# An antibody Fv against a Pseudomonas MGMT family protein

An arginine projected from a loop of the target, an MGMT family protein from Pseudomonas, into the seam between the variable domains of an antibody. Beside it, a helix offered a hydrophobic surface. All structures and outcomes described here came from computation, and none was measured experimentally.

Target: MPERKVSASSADLTQESLQTRREAIFLVVAQVPEGHVITYGDVAKLAGLGRSARLVGRILSQLPDGTRLPWHRVIAAGGRISLPIGTVSGNEQRARLRAEGVRIHNDRVDIRRHGWPSGEQS

Starting design: VH: QVQLVQSGAEVKKPGASVKVSCKAFGYISLLDEIHWVRQAPGQGLEWVGWIIMGIGLTNYAQKFQGRVTMTRDTSISTAYMELSRLRSDDTAVYYCARLDLLEAGIEIWGQGTMVTVSS VL: DIQMTQSPSSVSASVGDRVTIACRASESVYHNLNWYQQRPGKAPQLLIYASSKLHSGVPSRFSGSGSGTDFTLTINSLQPEDFATYYCQQDSFNRLTFGGGTKLEIK

Co-folded model of the target and the binder:
Amino acid sequence: MPERKVSASSADLTQESLQTRREAIFLVVAQVPEGHVITYGDVAKLAGLGRSARLVGRILSQLPDGTRLPWHRVIAAGGRISLPIGTVSGNEQRARLRAEGVRIHNDRVDIRRHGWPSGEQS
Amino acid sequence: QVQLVQSGAEVKKPGASVKVSCKAFGYISLLDEIHWVRQAPGQGLEWVGWIIMGIGLTNYAQKFQGRVTMTRDTSISTAYMELSRLRSDDTAVYYCARLDLLEAGIEIWGQGTMVTVSS
Amino acid sequence: DIQMTQSPSSVSASVGDRVTIACRASESVYHNLNWYQQRPGKAPQLLIYASSKLHSGVPSRFSGSGSGTDFTLTINSLQPEDFATYYCQQDSFNRLTFGGGTKLEIK
Repeated sequence: MPERKVSASSADLTQESLQTRREAIFLVVAQVPEGHVITYGDVAKLAGLGRSARLVGRILSQLPDGTRLPWHRVIAAGGRISLPIGTVSGNEQRARLRAEGVRIHNDRVDIRRHGWPSGEQS
Repeated sequence: QVQLVQSGAEVKKPGASVKVSCKAFGYISLLDEIHWVRQAPGQGLEWVGWIIMGIGLTNYAQKFQGRVTMTRDTSISTAYMELSRLRSDDTAVYYCARLDLLEAGIEIWGQGTMVTVSS
Repeated sequence: DIQMTQSPSSVSASVGDRVTIACRASESVYHNLNWYQQRPGKAPQLLIYASSKLHSGVPSRFSGSGSGTDFTLTINSLQPEDFATYYCQQDSFNRLTFGGGTKLEIK
């Protein structure tokens, strides 16, 4: 009987799949233009991950200090800024968005105006 | 590990264009940014722009908007910077430099390309 | 664009001295501030990233501090190889800006 080669372990395939998903998420976020925003859910959708918004949030929370990825342009469903006012990251996100011309009202961004890829010009 | 090798020195007249190449040797990721930084003789460093290798997205310093174009060819791991309508004050050494999108600070630099613009 | 003001533009010092170089941003850059060393005729080399983190292989006599708009690079006990030009650089995700540089010369 011919011997079959041992396949790569499921742990190896899982690790490769996570790496590919991380790269897809990062490349989507990297494309968000200045003055625009995207939701966690839409990042997942464009990255080919269905509705894995929680995975996007987890992966983005692991970004190293000094990252060049524009994480501040990623917001929650309905345009909500979920990082709390008074936290370092929450204050930074709001300040960076305002500096880019993004309007924030009652801790929400108007996605029709500022959303990417379909947003109107601000 | 990764090395960046740039094209040779150029001498140009005002009004001309120059295109500098930057070839990466070693592993390069689609997430890599290639930055271009110039330095006029006796002067400081000036950031020109960046390009993301995997997607071709660019961003340019406001001073260079409309005069600079950055491109890449991933099949040969090479980035390009083209500067048009050259002036004498564009005389500088032009560096390419590589940064992983997720990192901070530019740690891998090419050797530099001298571009001289004179009548 | 964010303007970076570096001071002093030059400094003379002796081996063994302590030198402090300042960098000010026109608006907050949070901790997104890097320091580079450039020796004559060479490409710049990264010293400090994220305001205060030493790049791999950089001697511990170098340190960085600050956040927001005001940053410093400190070199303790200068060595002969430290006589070079130093640049700060901010990273605002879309666009980067270098300071004007500080030339450190032997006294």

Numbering is sequential along each chain and follows no antibody convention. In the starting model, that arginine, target Arg68, formed salt bridges with heavy-chain Glu33 and light-chain Asp91, while heavy-chain leucines covered the helical target residues Phe26 and Leu27. Each variant was built on and compared with the reference, the best design up to that point.

## 1. Heavy-chain Leu101 to Tyr

Changing heavy-chain Leu101 to Tyr had a negative predicted effect. The CDR-H3 leucine had rested against target Arg68 and Leu69, with a hydrogen bond joining its backbone to that of Arg68. The variant could not be placed reliably, perhaps because the larger ring disturbed this close approach.

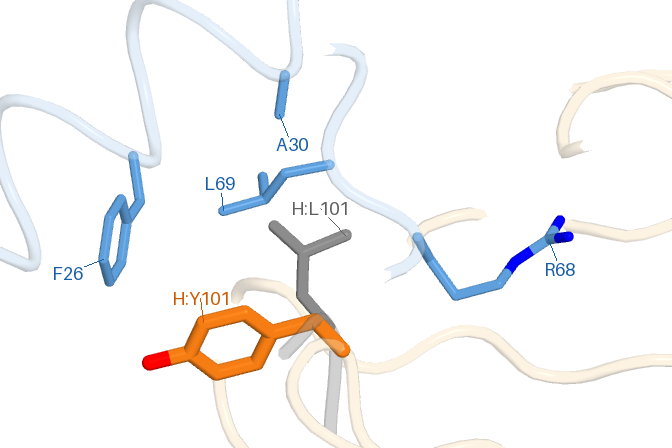
Heavy-chain Leu101 to Tyr beside target Phe26, Ala30, Arg68 and Leu69, with the old side chain gray, the new one orange and the target blue. In every panel, a dashed line is a polar contact in that particular model; a bond that most other predictions lack is treated as absent in the text.

## 2. Light-chain Asn94 to Asp

For light-chain Asn94 to Asp, the predicted effect was strongly negative. The CDR-L3 asparagine had hydrogen-bonded to target Glu34 and Arg73. No dependable model emerged, but replacing a hydrogen-bond donor with a negative charge beside a glutamate was a plausible cause.

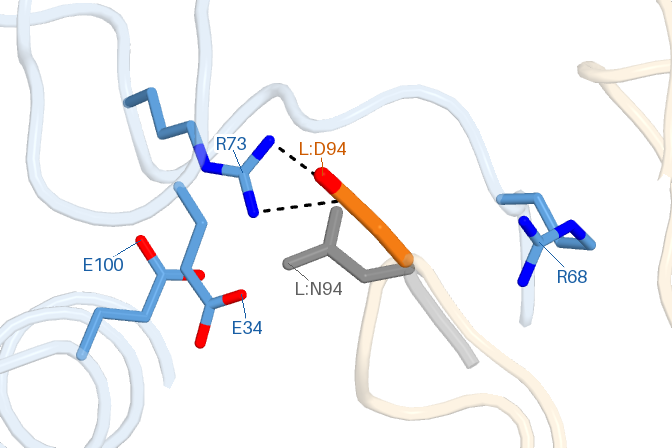
Light-chain Asn94 to Asp with target Glu34, Arg68, Arg73 and Glu100.

## 3. Light-chain Asp91 to Arg

The predicted effect of light-chain Asp91 to Arg was strongly negative. The substitution reversed the charge of a CDR-L3 salt-bridge partner of target Arg68. Repulsion between arginines was a likely explanation, although the new arrangement remained uncertain.

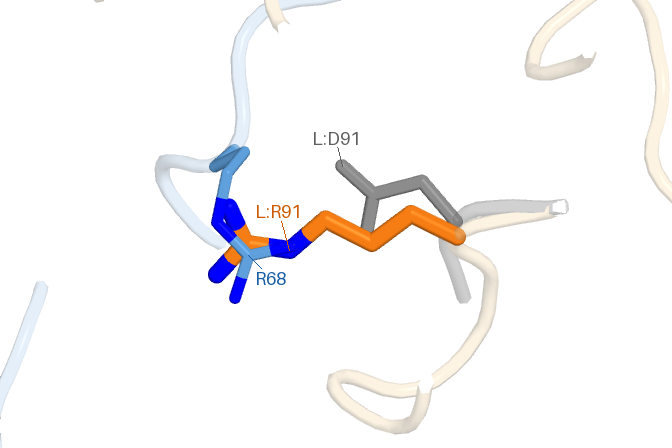
Light-chain Asp91 to Arg, laid onto the reference pose beside target Arg68.

## 4. Heavy-chain Leu102 to Tyr and light-chain Leu96 to Tyr

Together, heavy-chain Leu102 to Tyr and light-chain Leu96 to Tyr had a large negative predicted effect. The first leucine, in CDR-H3, had lain against target Phe26, and the second, in CDR-L3, had grazed target Arg68. Either ring could have crowded the interface, but the uncertain model left the blame unassigned.

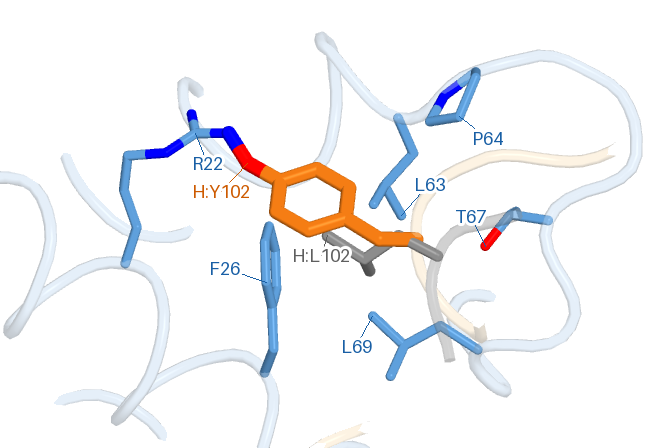
Heavy-chain Leu102 to Tyr with target Phe26, Leu63, Pro64 and Leu69.

## 5. Heavy-chain Leu31 to Trp

Heavy-chain Leu31 to Trp was strongly negative in its predicted effect. This CDR-H1 leucine had covered target Phe26 and Leu27, whereas tryptophan yielded no trustworthy complex. The indole, though hydrophobic, may have been too bulky for the helix face.

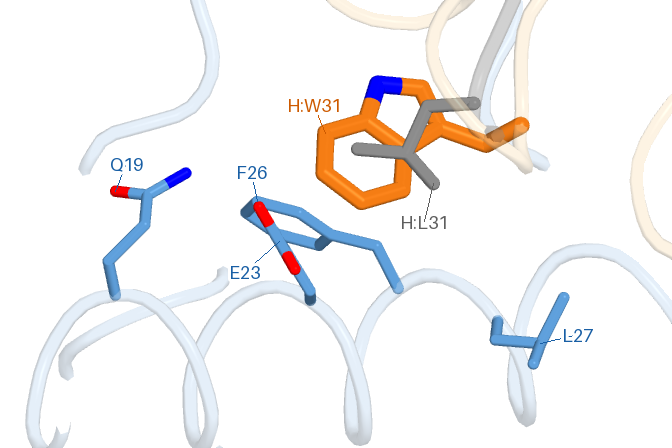
Heavy-chain Leu31 to Trp with target Gln19, Glu23, Phe26 and Leu27.

## 6. Light-chain Arg95 to Ile

With light-chain Arg95 changed to Ile, the predicted effect was strongly negative. The CDR-L3 arginine had made no persistent target contact, and the variant's placement was doubtful, so contacts did not explain the loss.

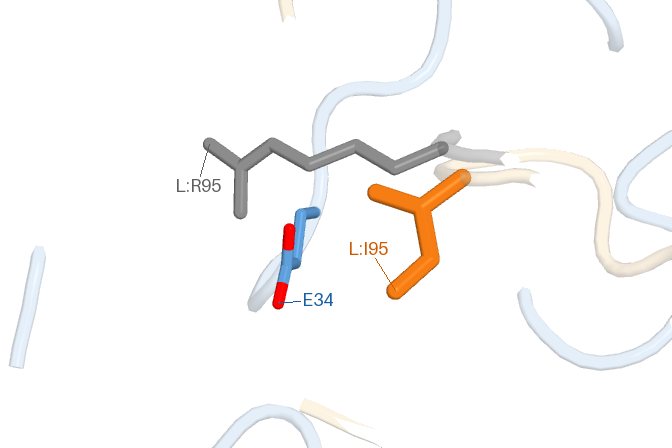
Light-chain Arg95 to Ile with target Glu34.

## 7. Heavy-chain His35 to Asp and light-chain Asn94 to Met

Combining heavy-chain His35 to Asp with light-chain Asn94 to Met produced a large negative predicted effect. The CDR-H1 histidine had only brushed target Arg68, while the asparagine had made hydrogen bonds that methionine could hardly reproduce. No reliable structure resulted, and either substitution could have been responsible.

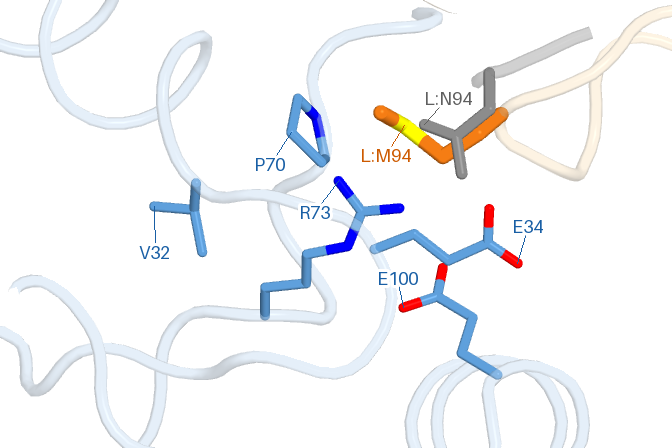
Light-chain Asn94 to Met with target Glu34, Pro70 and Arg73.

## 8. Light-chain Arg95 to Tyr

Light-chain Arg95 to Tyr had a strongly negative predicted effect and left the complex poorly defined. Aliphatic and aromatic replacements had now both fared badly, suggesting that arginine contributed indirectly, through its charge or by shaping CDR-L3.

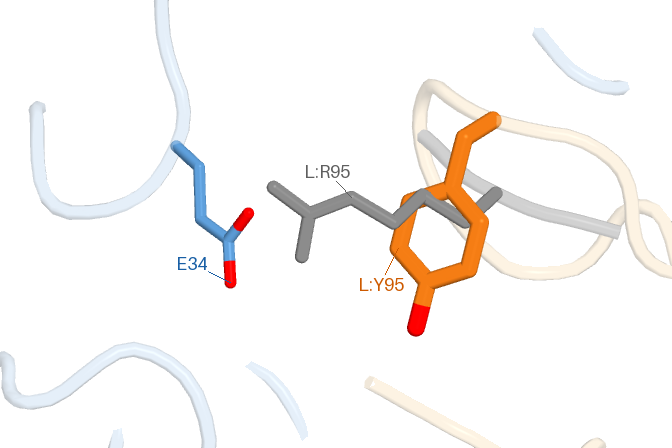
Light-chain Arg95 to Tyr with target Glu34.

## 9. Heavy-chain Leu30 to Ile

For heavy-chain Leu30 to Ile, the predicted effect was about neutral. The CDR-H1 leucine had skimmed target Leu27, whereas isoleucine settled against both Glu23 and Leu27. Meanwhile, heavy-chain Leu101 lost its packing and backbone hydrogen bond with target Arg68, possibly cancelling the gain. The substitution was not kept.

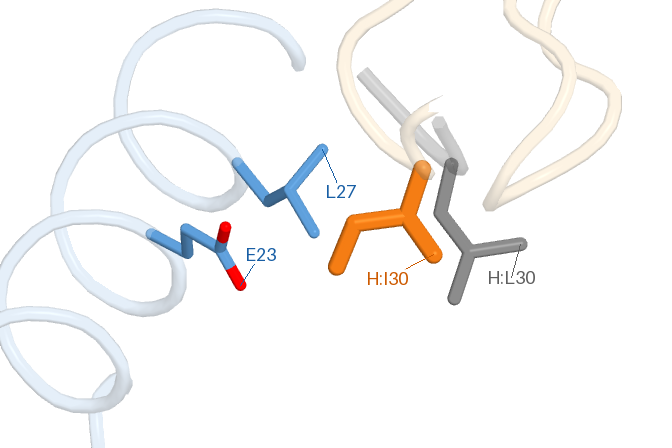
Heavy-chain Leu30 to Ile with target Glu23 and Leu27.

## 10. Heavy-chain Glu33 to Asp

Shortening heavy-chain Glu33 to Asp had a large negative predicted effect. The CDR-H1 glutamate had lain against target Arg68 and formed a salt bridge with it. The variant could not be positioned with confidence, but since the charge was preserved, insufficient reach was a reasonable inference. The starting design remained the reference.

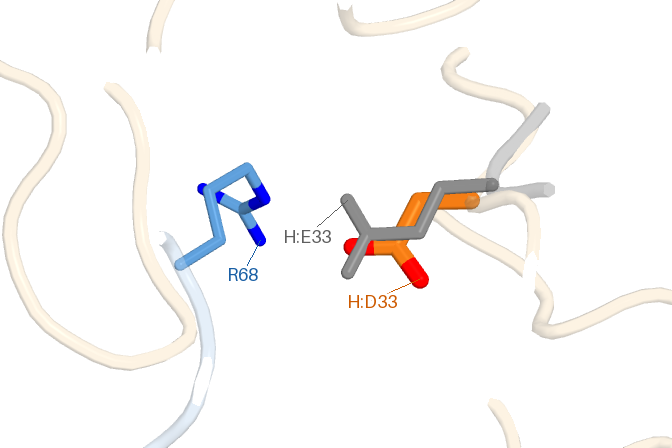
Heavy-chain Glu33 to Asp, laid onto the reference pose beside target Arg68.

## 11. Light-chain Phe93 to His

The predicted effect of light-chain Phe93 to His was positive, and this variant became the reference. The CDR-L3 phenylalanine had leaned on target Arg96, while histidine made no lasting contact. Light-chain Asn32 gained hydrogen bonds to target Arg96 and the Gly66 backbone. Target Arg68, however, lost its packing with heavy-chain Glu33 and Leu101 and its backbone bond to the latter. The benefit may have been indirect, with the smaller ring letting CDR-L1 approach.

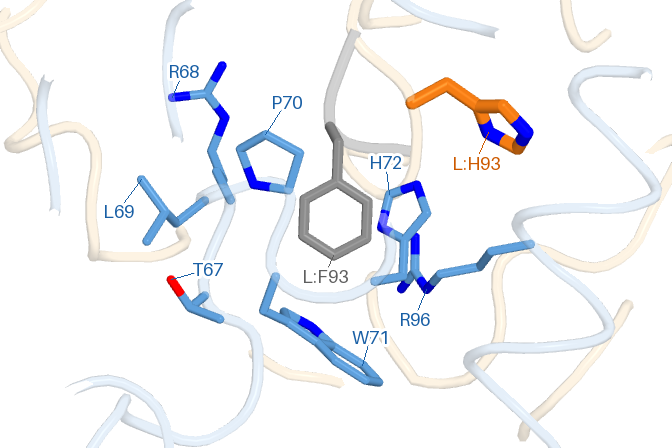
Light-chain Phe93 to His with target Arg68, Pro70, Trp71 and Arg96.

## 12. Heavy-chain Leu57 to Thr

Heavy-chain Leu57 to Thr had a negative predicted effect. The CDR-H2 leucine had touched target Gln31, but the shorter threonine held no stable contact. Light-chain Lys53 also lost its salt bridge to target Asp65. These losses apparently outweighed gains at heavy-chain Leu101, which recovered its contacts with target Arg68 and added a backbone hydrogen bond to Thr67.

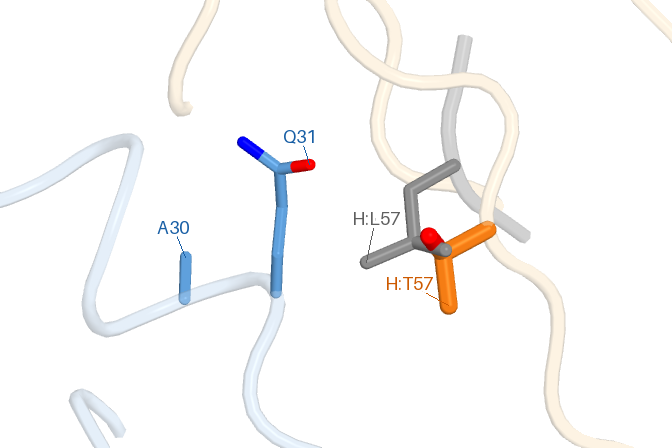
Heavy-chain Leu57 to Thr with target Ala30 and Gln31.

## 13. Heavy-chain Leu102 to Val

Changing heavy-chain Leu102 to Val gave a positive predicted effect, and the substitution was carried forward. Valine kept the contact with target Phe26 and the backbone hydrogen bond to Thr67, while exchanging Leu69 for Pro64 as a packing partner. Heavy-chain Leu101 now reached target Ala30, and light-chain Asp91 regained a salt bridge with target Arg68. The compact side chain probably seated CDR-H3 more comfortably.

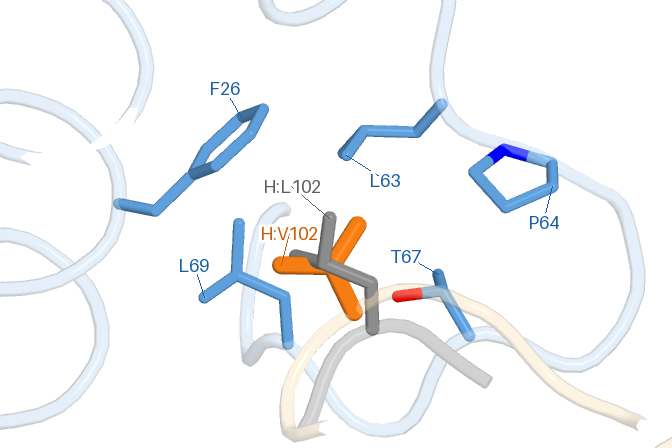
Heavy-chain Leu102 to Val with target Phe26, Pro64, Thr67 and Leu69.

## 14. Heavy-chain Leu57 to Tyr and Asp100 to Glu

When heavy-chain Leu57 to Tyr accompanied heavy-chain Asp100 to Glu, the predicted effect was strongly negative. Tyrosine pressed against target Gln31, which leucine only grazed in this reference, and the CDR-H3 glutamate kept the backbone hydrogen bond to target Arg68. Heavy-chain Leu101 shifted its packing from target Ala30 to Arg68, while heavy-chain Leu31 and Val102 lost target Glu23 and Pro64, respectively. That loosening may have been costly, but neither substitution was tested alone.

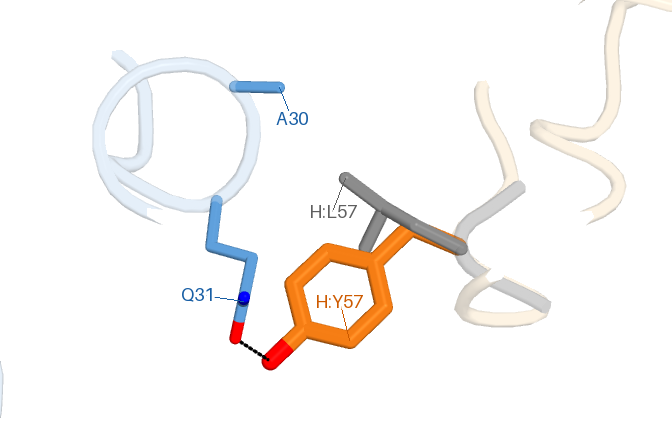
Heavy-chain Leu57 to Tyr with target Ala30 and Gln31.

## 15. Light-chain Glu27 to Asn and Lys53 to Arg

Light-chain Glu27 to Asn and Lys53 to Arg had a roughly neutral predicted effect and were not retained. Neither residue at position 27, in CDR-L1, engaged the target consistently. In CDR-L2, arginine reproduced lysine's packing and salt bridge with target Asp65, suggesting that either cation served. Heavy-chain Leu57 gained contact with target Gln31 without evident benefit.

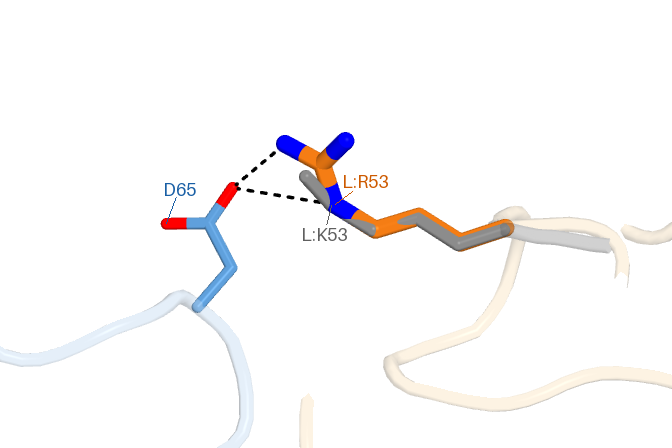
Light-chain Lys53 to Arg with target Asp65.

## 16. Heavy-chain Ile52 to Leu and light-chain Asn32 to Gln

Pairing heavy-chain Ile52 to Leu with light-chain Asn32 to Gln had a positive predicted effect, and both entered the reference. In CDR-H2, leucine fitted against target Leu27, where isoleucine had only brushed Leu27 and Ala30. In CDR-L1, glutamine kept the hydrogen bonds to the target backbone at Gly66 and Thr67 and added packing against Gly66, but lost the bond to Arg96. Heavy-chain Glu103 also met target Pro64. Closer packing plausibly helped, although neither substitution could be credited separately.

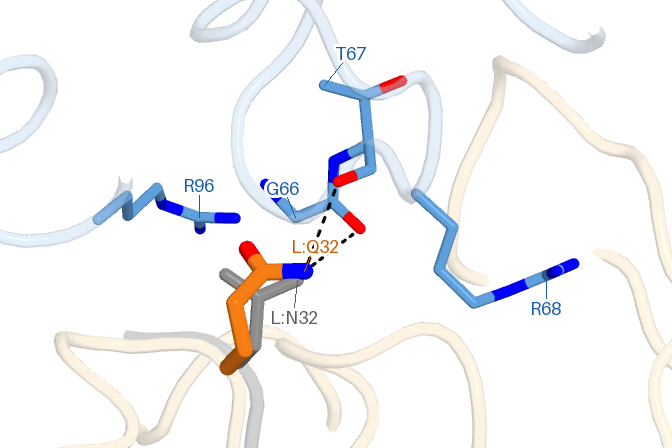
Light-chain Asn32 to Gln with target Gly66, Thr67, Arg68 and Arg96.

## 17. Light-chain His31 to Lys

For light-chain His31 to Lys, the predicted effect was essentially neutral, and the reference stood. Neither side chain at this CDR-L1 position maintained contact with the target.

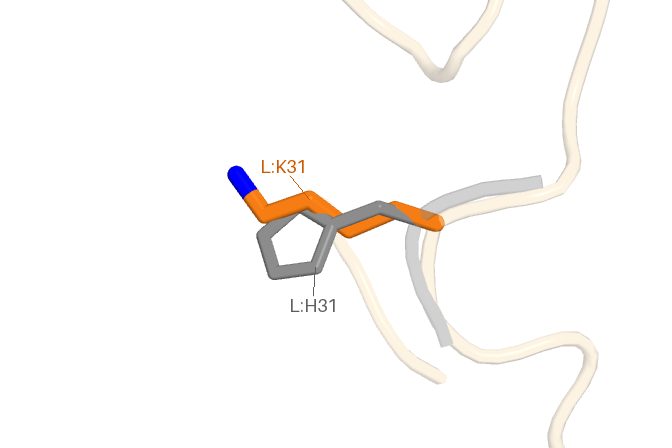
Light-chain His31 to Lys, with no target residue near enough to be drawn.

## What the predictions favored

Variant 16 was the best design overall, with a large predicted improvement over the start and a confidently modelled interface. It carried heavy-chain Ile52 to Leu and Leu102 to Val, and light-chain Asn32 to Gln and Phe93 to His.

Final design: VH: QVQLVQSGAEVKKPGASVKVSCKAFGYISLLDEIHWVRQAPGQGLEWVGWILMGIGLTNYAQKFQGRVTMTRDTSISTAYMELSRLRSDDTAVYYCARLDLVEAGIEIWGQGTMVTVSS VL: DIQMTQSPSSVSASVGDRVTIACRASESVYHQLNWYQQRPGKAPQLLIYASSKLHSGVPSRFSGSGSGTDFTLTINSLQPEDFATYYCQQDSHNRLTFGGGTKLEIK

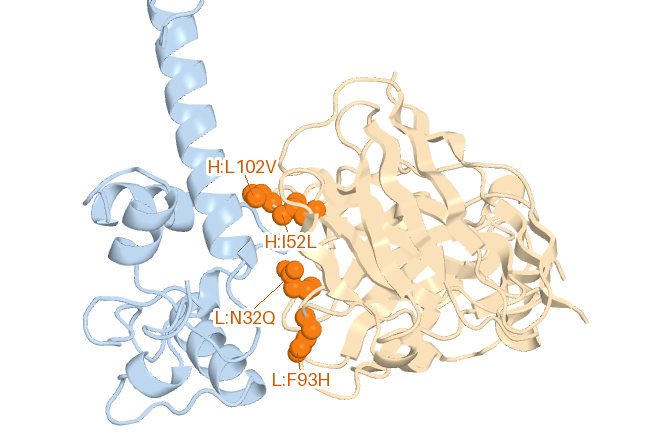
The final complex, with the target pale blue, the binder pale orange and side chains differing from the start as orange spheres.

Around target Arg68, the predictions favored acidic partners: a full-length glutamate at heavy-chain 33 for the salt bridge, and aspartate alongside at light-chain 91. The same target loop was held by backbone hydrogen bonds from heavy-chain 100 to 102, an amide at light-chain 32, and a cation at light-chain 53 facing target Asp65.

Along target Phe26, Leu27 and Gln31 and the neighboring Leu69, they favored moderate aliphatic side chains at heavy-chain 30, 31, 52, 55, 57 and 101, with a compact valine at 102. On the light chain, Tyr30 covered the helix bearing target Arg96, the Ser92 backbone bonded to that arginine, and Asn94 offered a neutral amide to target Arg73. Light-chain His93 and Arg95 were preferred despite lacking steady contacts.

The predictions argued against large aromatics in place of the interface leucines, a shorter acid or a positive charge facing target Arg68, an acid at light-chain 94, and hydrophobic replacements for light-chain Arg95.